The target is a HEAT repeat-containing protein from Paenibacillaceae.

Target sequence: MDSKELVHKQISDLASNNEQTAFAAIKELKRTGKEAVPSLIHALGETGSLRTMAVVVLGELGQDAAEAVPALAELLLKDHEETQMATALTLFRIGASSLPPLFSLVQRQESGTAFWASWAIAMIDPQQASPGMIEVLNKERESSTSMIKPFAAEEALGKAIAAQLEKQGELE

Starting minibinder: DELEDLLKGINRIIIFVKLKVEDGDDEGEEFLELARSLKEEVEEVLREAEERGDDDVDDDTFEKFEKRYPVLFRLYFKLIR

Co-folded model of the target and the binder:
């Protein structure tokens, strides 16, 4: 089986109900590294567990997955919290390459999209967390509509506030 | 349904935490124990409902699991990010 056929099988195995099969596929895709990224991007076009698993595997690849950022940013527009959260975490793990599309997404009126984009920006580069992004994060800290956003918001707010205090200290 | 979606999320957490445990993270082993314990409880509730022919899991039962899932997810965030 050639390397492209192996990657296709491994991506198919990500959706396996067998835990050991899915786990082995993740390990092999991590070993393949950057060369698996085009196939993982294609898997982002699927739905359900395959898409979610592909999102997380791209995060395991870190900066090597920078090519996937446009496709990942599109997933923040989906009204599904687990997808949005996994995508935001992956964009954070990819790093600074994620910032340009995140700044566009923060301007969206949809609360889940704006929240997770603001979260990712604050985690990647807290110096760039605007007052509007801080307000979005703080609003969800008090929200009862999500069991996850309040906890995520705490860390992102901490980083953003610390960055503002550094700026204030520099001006003194 | 909502409980089945929760189970899918727990399963994904288990898979990715196993990855961290293989990298030598002792804290991940504790998270695996917590995640598997919650998984077993959810599976038992679903299995018992199926055996009774009752497709409906009441709101009180779901709420118990829903309150525990964010704790597990916070630990996952700390481990994976």
């Amino acid at each position: 089986m050639d390397s492209k056929e192996l990657v296709h099988k491994q991506i198919s195995d990500l959706a396996s109900n067998n835990e050991q099969t899915a786990f082995a596929a993740i390990k092999e895709l991590k070993r393949t590294g950057k060369e698996a990224v085009p196939s993982l991007i294609h898997a982002l076009g699927e739905t359900g567990s395959l898409r979610t698993m592909a999102v997380v595997v791209l995060g395991e690849l870190g900066q090597d997955a920078a090519e996937a950022v446009p496709a990942l940013a599109e997933l923040l527009l989906k009204d599904h919290e687990e997808t949005q959260m996994a995508t935001a975490l992956t964009l954070f793990r990819i790093g600074a390459s994620s910032l340009p599309p995140l700044f566009s997404l923060v301007q969206r009126q949809e609360s889940g999209t704006a929240f997770w984009a603001s979260w990712a920006i604050a985690m990647i580069d807290p110096q760039q967390a605007s007052p509007g992004m801080i307000e979005v994060l703080n609003k969800e800290r008090e929200s009862s509509t999500s069991m996850i956003k309040p906890f995520a918001a705490e860390e992102a707010l901490g980083k953003a506030i610390a960055a503002q205090l550094e700026k204030q200290g520099e001006l003194e | 349904d909502e409980l089945e979606d929760l189970l899918k999320g727990i399963n994904r957490i288990i898979i990715f935490v196993k990855l961290k445990v293989e990298d030598g993270d002792d804290e991940g082993e504790e998270f695996l124990e917590l995640a598997r314990s919650l998984k077993e409880e959810v599976e038992e509730v679903l299995r018992e409902a199926e055996e009774r022919g009752d497709d409906d899991v009441d709101d009180d039962t779901f709420e118990k699991f829903e309150k525990r899932y964010p704790v597990l997810f916070r630990l996952y965030f700390k481990l994976i990010r």

All structures and binding effects here come from calculation, not experiment.

## L19Q and K67R

What does L19→Q + K67→R do to the starting design, our first parent? Binder L19, in helix 1, rests against target F23, I26 and E60; K67, in helix 3, has no lasting contact.

Prediction: The mutant ranks far worse and cannot be reliably positioned on the target. A polar glutamine probably suits the hydrophobic F23/I26 patch poorly, though K67→R may contribute.

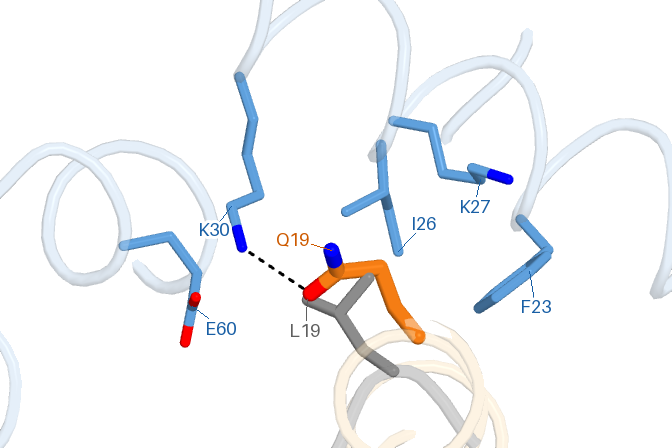
L19→Q by target F23, I26, K27, K30 and E60, with the old side chain gray, the new one orange and target residues blue. The close-ups each come from a single predicted structure, whose polar contacts are dashed; a bond that most other predictions lack is treated as absent in the text.

## G9S and R74V

How does G9→S + R74→V fare? Binder G9, in helix 1, only grazes target E82, while R74, in helix 3, lies against target F151.

Prediction: The calculation favors the pair, which becomes the parent. S9 hydrogen-bonds to target E82, and V74 meets target I148 as well as F151. Either the added hydroxyl or the nonpolar fit could explain the gain.

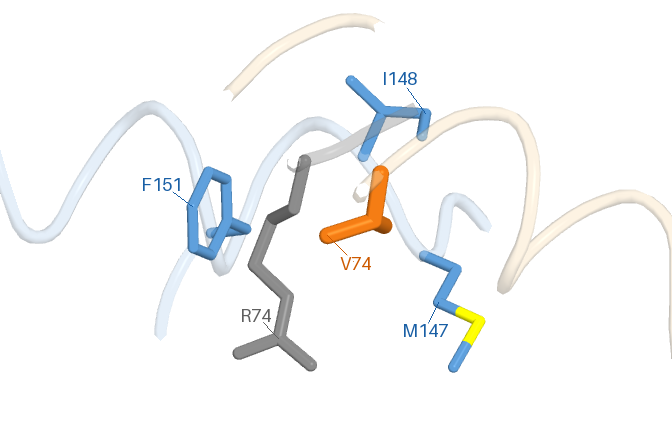
R74→V near target M147, I148 and F151.

## F73K

What happens with F73→K? This binder ring in helix 3 contacts target E82, M85 and I148.

Prediction: The ranking is essentially unchanged, and the parent stays. K73 retains only the I148 contact, so the ring seems less important than its packing suggests.

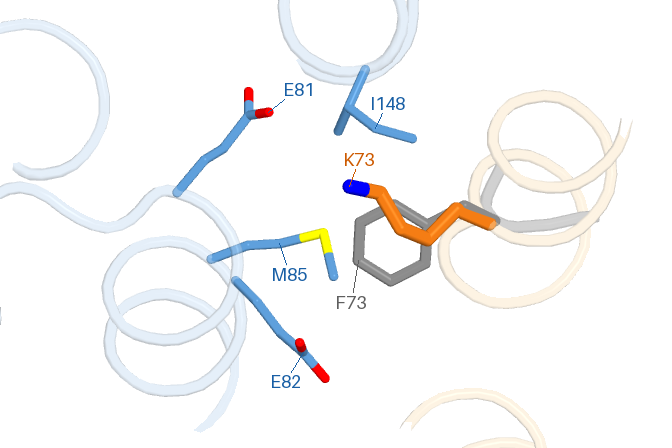
F73→K among target E81, E82, M85 and I148.

## P70G

What about P70→G? The binder's proline sits in helix 3, against target M147.

Prediction: This mutant ranks better and takes over as parent. G70 hardly reaches M147, but binder F77 now meets target I148, and helix 1 trades a few contacts. Removing the rigid ring may let helix 3 settle differently.

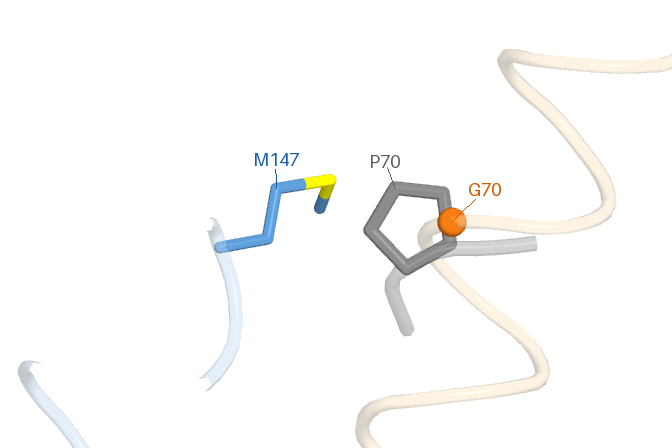
P70→G beside target M147.

## I15F

How does I15→F compare? Binder I15, in helix 1, touches target E19 and M53.

Prediction: It is disfavored by the calculation and dropped. F15 adds contacts with target A22, F23 and I26, but binder S9 and R12 lose their hydrogen bonds to target E82 and S49. The larger ring probably nudges the helix away from those partners.

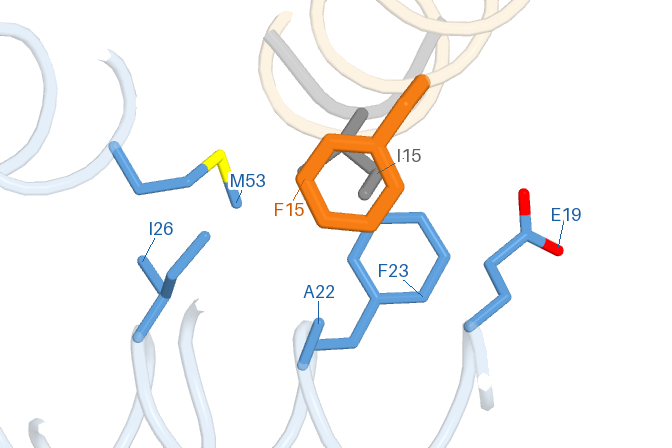
I15→F among target E19, A22, F23, I26 and M53.

## G70F and F73K

What comes of G70→F + F73→K? Binder G70 skims target M147, and F73 contacts target E82, M85 and I148.

Prediction: The pair ranks worse than the parent, which is kept. F70 packs against M147 and I148, K73 touches only M85, and binder S9 loses its hydrogen bond. Since F73→K was neutral in an earlier parent, bulk at 70 is the likelier problem.

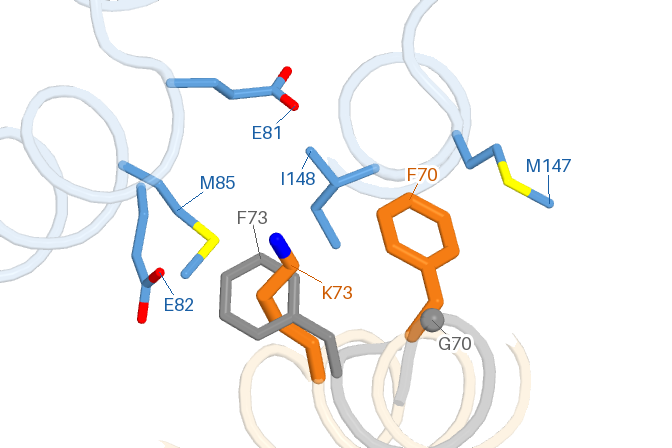
G70→F + F73→K near target E81, E82, M85, M147 and I148.

## K20R and R81I

Where does K20→R + R81→I land? Binder K20, in helix 1, sits near the like-charged target R93. R81, at the binder's tail, forms a salt bridge with target E155.

Prediction: The calculation disfavors this mutant, so the parent stands. R20 gains a salt bridge to target E60 but remains close to R93, while I81 touches E155 without pairing with its charge. Either the lingering repulsion or the lost bridge could matter.

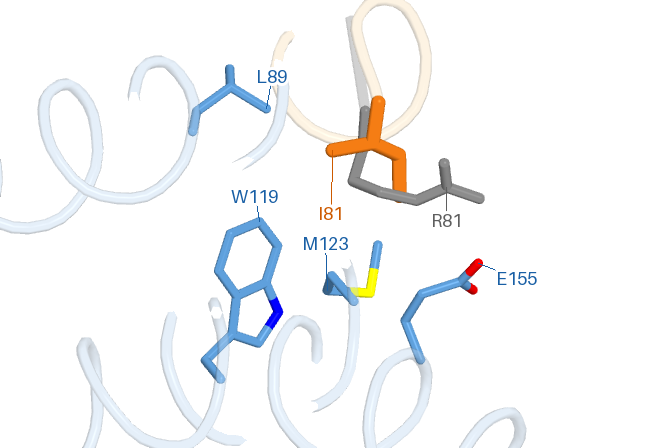
R81→I near target L89, W119, M123 and E155.

## R12M and L19S

What is the effect of R12→M + L19→S? In helix 1, binder R12 hydrogen-bonds to target S49, forms a salt bridge with E82 and lies along T52 and M53. Binder L19 covers target F23 and I26.

Prediction: Strongly disfavored by the calculation, the pair is discarded. M12 keeps the T52 and M53 packing but neither polar link, and S19 has no lasting contact. Both losses plausibly hurt.

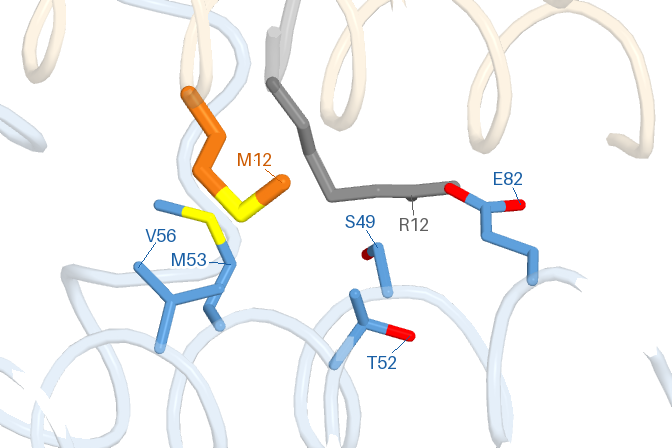
R12→M among target S49, T52, M53, V56 and E82.

## I14K

What does I14→K change? Binder I14, in helix 1, just brushes target E19.

Prediction: The mutant ranks far worse and is set aside. K14 forms no stable contact, even with the acidic E19. Losing so faint a contact hardly explains the drop; perhaps isoleucine supports the binder's own fold.

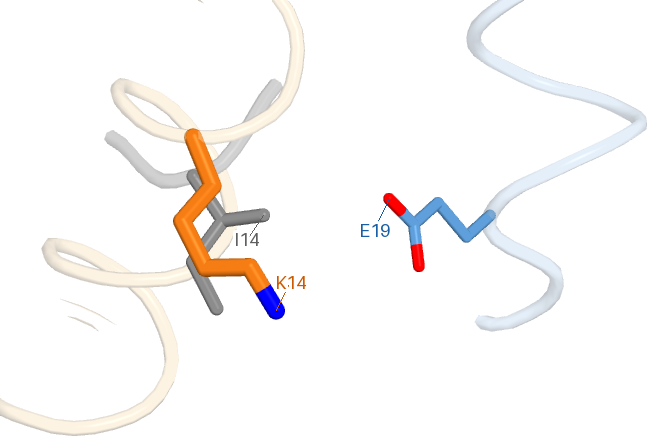
I14→K beside target E19.

## R12Y and I14F

How do two aromatic replacements, R12→Y + I14→F, perform? Binder R12 links target S49 and E82 and packs against T52 and M53, while I14 grazes target E19.

Prediction: They rank far worse, leaving the parent in place. The binder shifts on the target, with Y12 hydrogen-bonding to E82 and F14 resting on E19. The salt bridge and S49 bond are gone, a likely cost, though either ring could drive the shift.

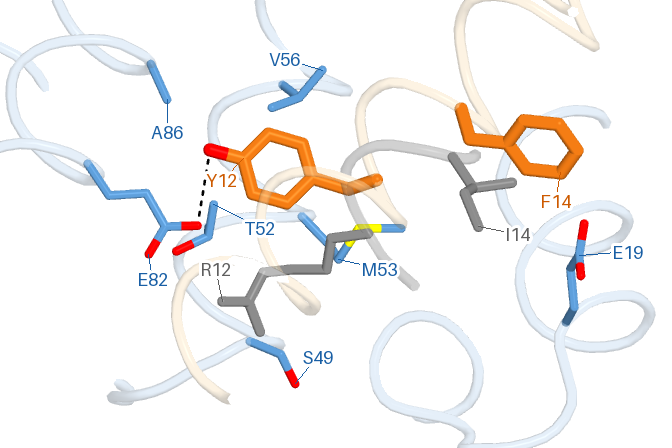
R12→Y + I14→F near target E19, S49, T52, M53, V56, E82 and A86.

## N11H

And N11→H? Binder N11, in helix 1, has no consistent partner on the target.

Prediction: Histidine is favored by the calculation and carried forward. It hydrogen-bonds to the backbone of target S16 and packs against N17 and E19. Its polar ring apparently reaches a loop that asparagine left unused.

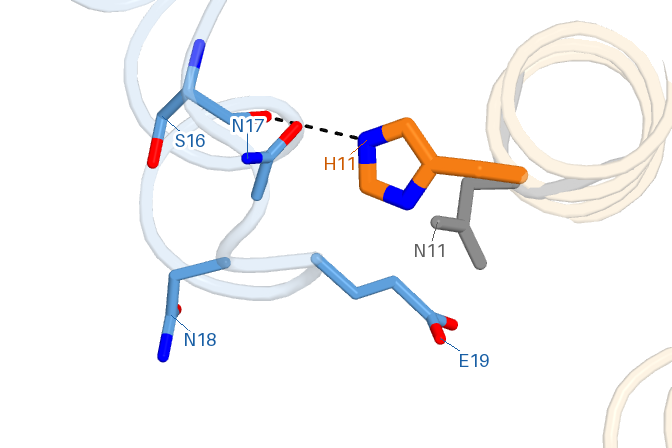
N11→H by target S16, N17, N18 and E19.

## F16L, R36H and R81I

What follows from F16→L + R36→H + R81→I? Binder F16, in helix 1, lies on target T52, M53 and V56. Binder R36, in helix 2, and R81 form salt bridges with target E19 and E155, respectively.

Prediction: The trio ranks worse and is not kept. L16 touches only V56, H36 hydrogen-bonds to E19, and I81 packs against target W119, M123, F151 and E155. That packing may not repay two lost salt bridges and fewer contacts at 16.

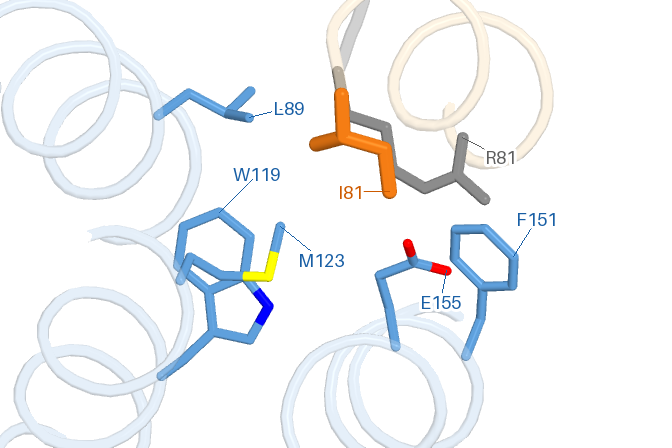
R81→I among target L89, W119, M123, F151 and E155.

## E22D

What does the shorter acid of E22→D do? In this parent, binder E22 in helix 1 makes no lasting target contact.

Prediction: The calculation sees no real difference, and the parent remains. D22 touches target F23 and forms a salt bridge with K27, but the new contacts bring no evident gain.

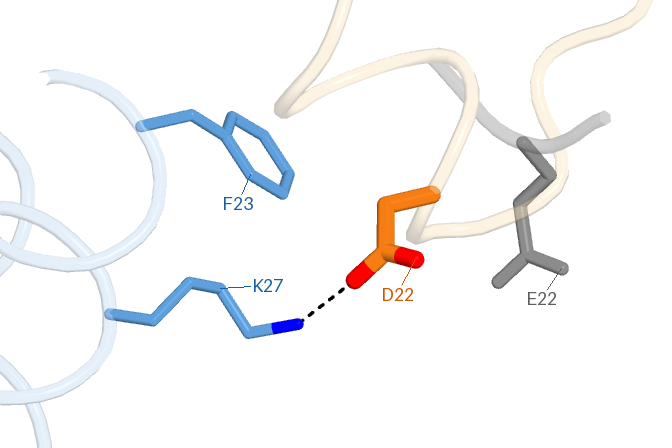
E22→D near target F23 and K27, with the old binder overlaid on the new pose.

## R12P

How does R12→P play out? Binder R12 holds target S49 and E82 through polar links and lies along T52 and M53.

Prediction: Proline ranks far worse and is dropped. It retains only the T52 and M53 contacts. Like methionine and tyrosine, it lacks arginine's charge, and it may also distort helix 1.

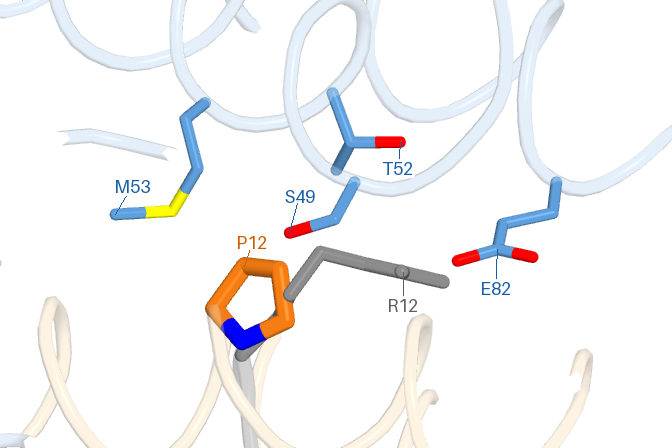
R12→P among target S49, T52, M53 and E82.

## I15V, F16I and E22D

What results from I15→V + F16→I + E22→D? Binder I15 contacts target E19, F23 and M53, F16 covers target T52, M53 and V56, and E22 has no steady partner.

Prediction: The calculation favors this mutant, making it the new parent. V15 adds target A22, I16 keeps M53 and V56, and D22 pairs with target K27. Binder K39 also gains a salt bridge to target E19. Because E22→D alone was neutral, the smaller side chains at 15 and 16 may be helping helix 1 seat, though neither was tested separately.

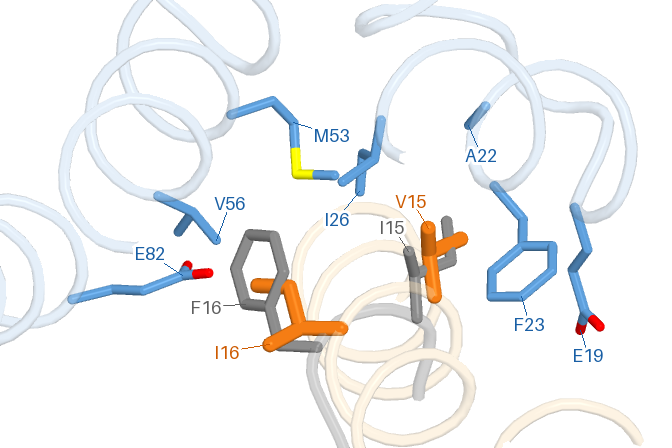
I15→V + F16→I among target E19, A22, F23, I26, M53, V56 and E82.

## What this target wants

That mutant is the best overall, ranking far better than the start with a confidently predicted interface. It carries G9→S + N11→H + I15→V + F16→I + E22→D + P70→G + R74→V.

Final minibinder: DELEDLLKSIHRIIVIVKLKVDDGDDEGEEFLELARSLKEEVEEVLREAEERGDDDVDDDTFEKFEKRYGVLFVLYFKLIR

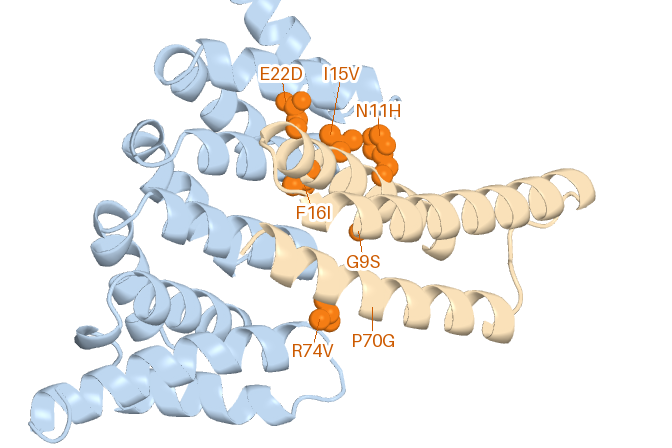
The final complex, with the target pale blue, the binder pale orange and side chains that differ from the start as orange spheres.

On binder helix 1, the predictions favor arginine at 12 to link target S49 and E82, and histidine at 11 for the S16 loop. Serine at 9 adds a hydrogen bond to E82, though it was never tested alone. Compact hydrophobic residues at binder 15 and 16, with leucine at 19, cover target F23, I26, M53 and V56. Isoleucine is worth keeping at 14.

On helix 3, the predictions favor glycine at 70, with valine at 74 and the untested F77 covering the target surface around M85, I148 and F151. Position 73 tolerates lysine. Binder R36 and R81 pair with target E19 and E155, and mutants replacing them rank worse, although always with other changes present.

The calculations argue against replacing binder R12, putting lysine at 14 or adding a large ring at 15, and probably against a polar residue at 19 or bulk at 70. Extra contacts appear to help little when they cost the existing hydrogen bonds and salt bridges.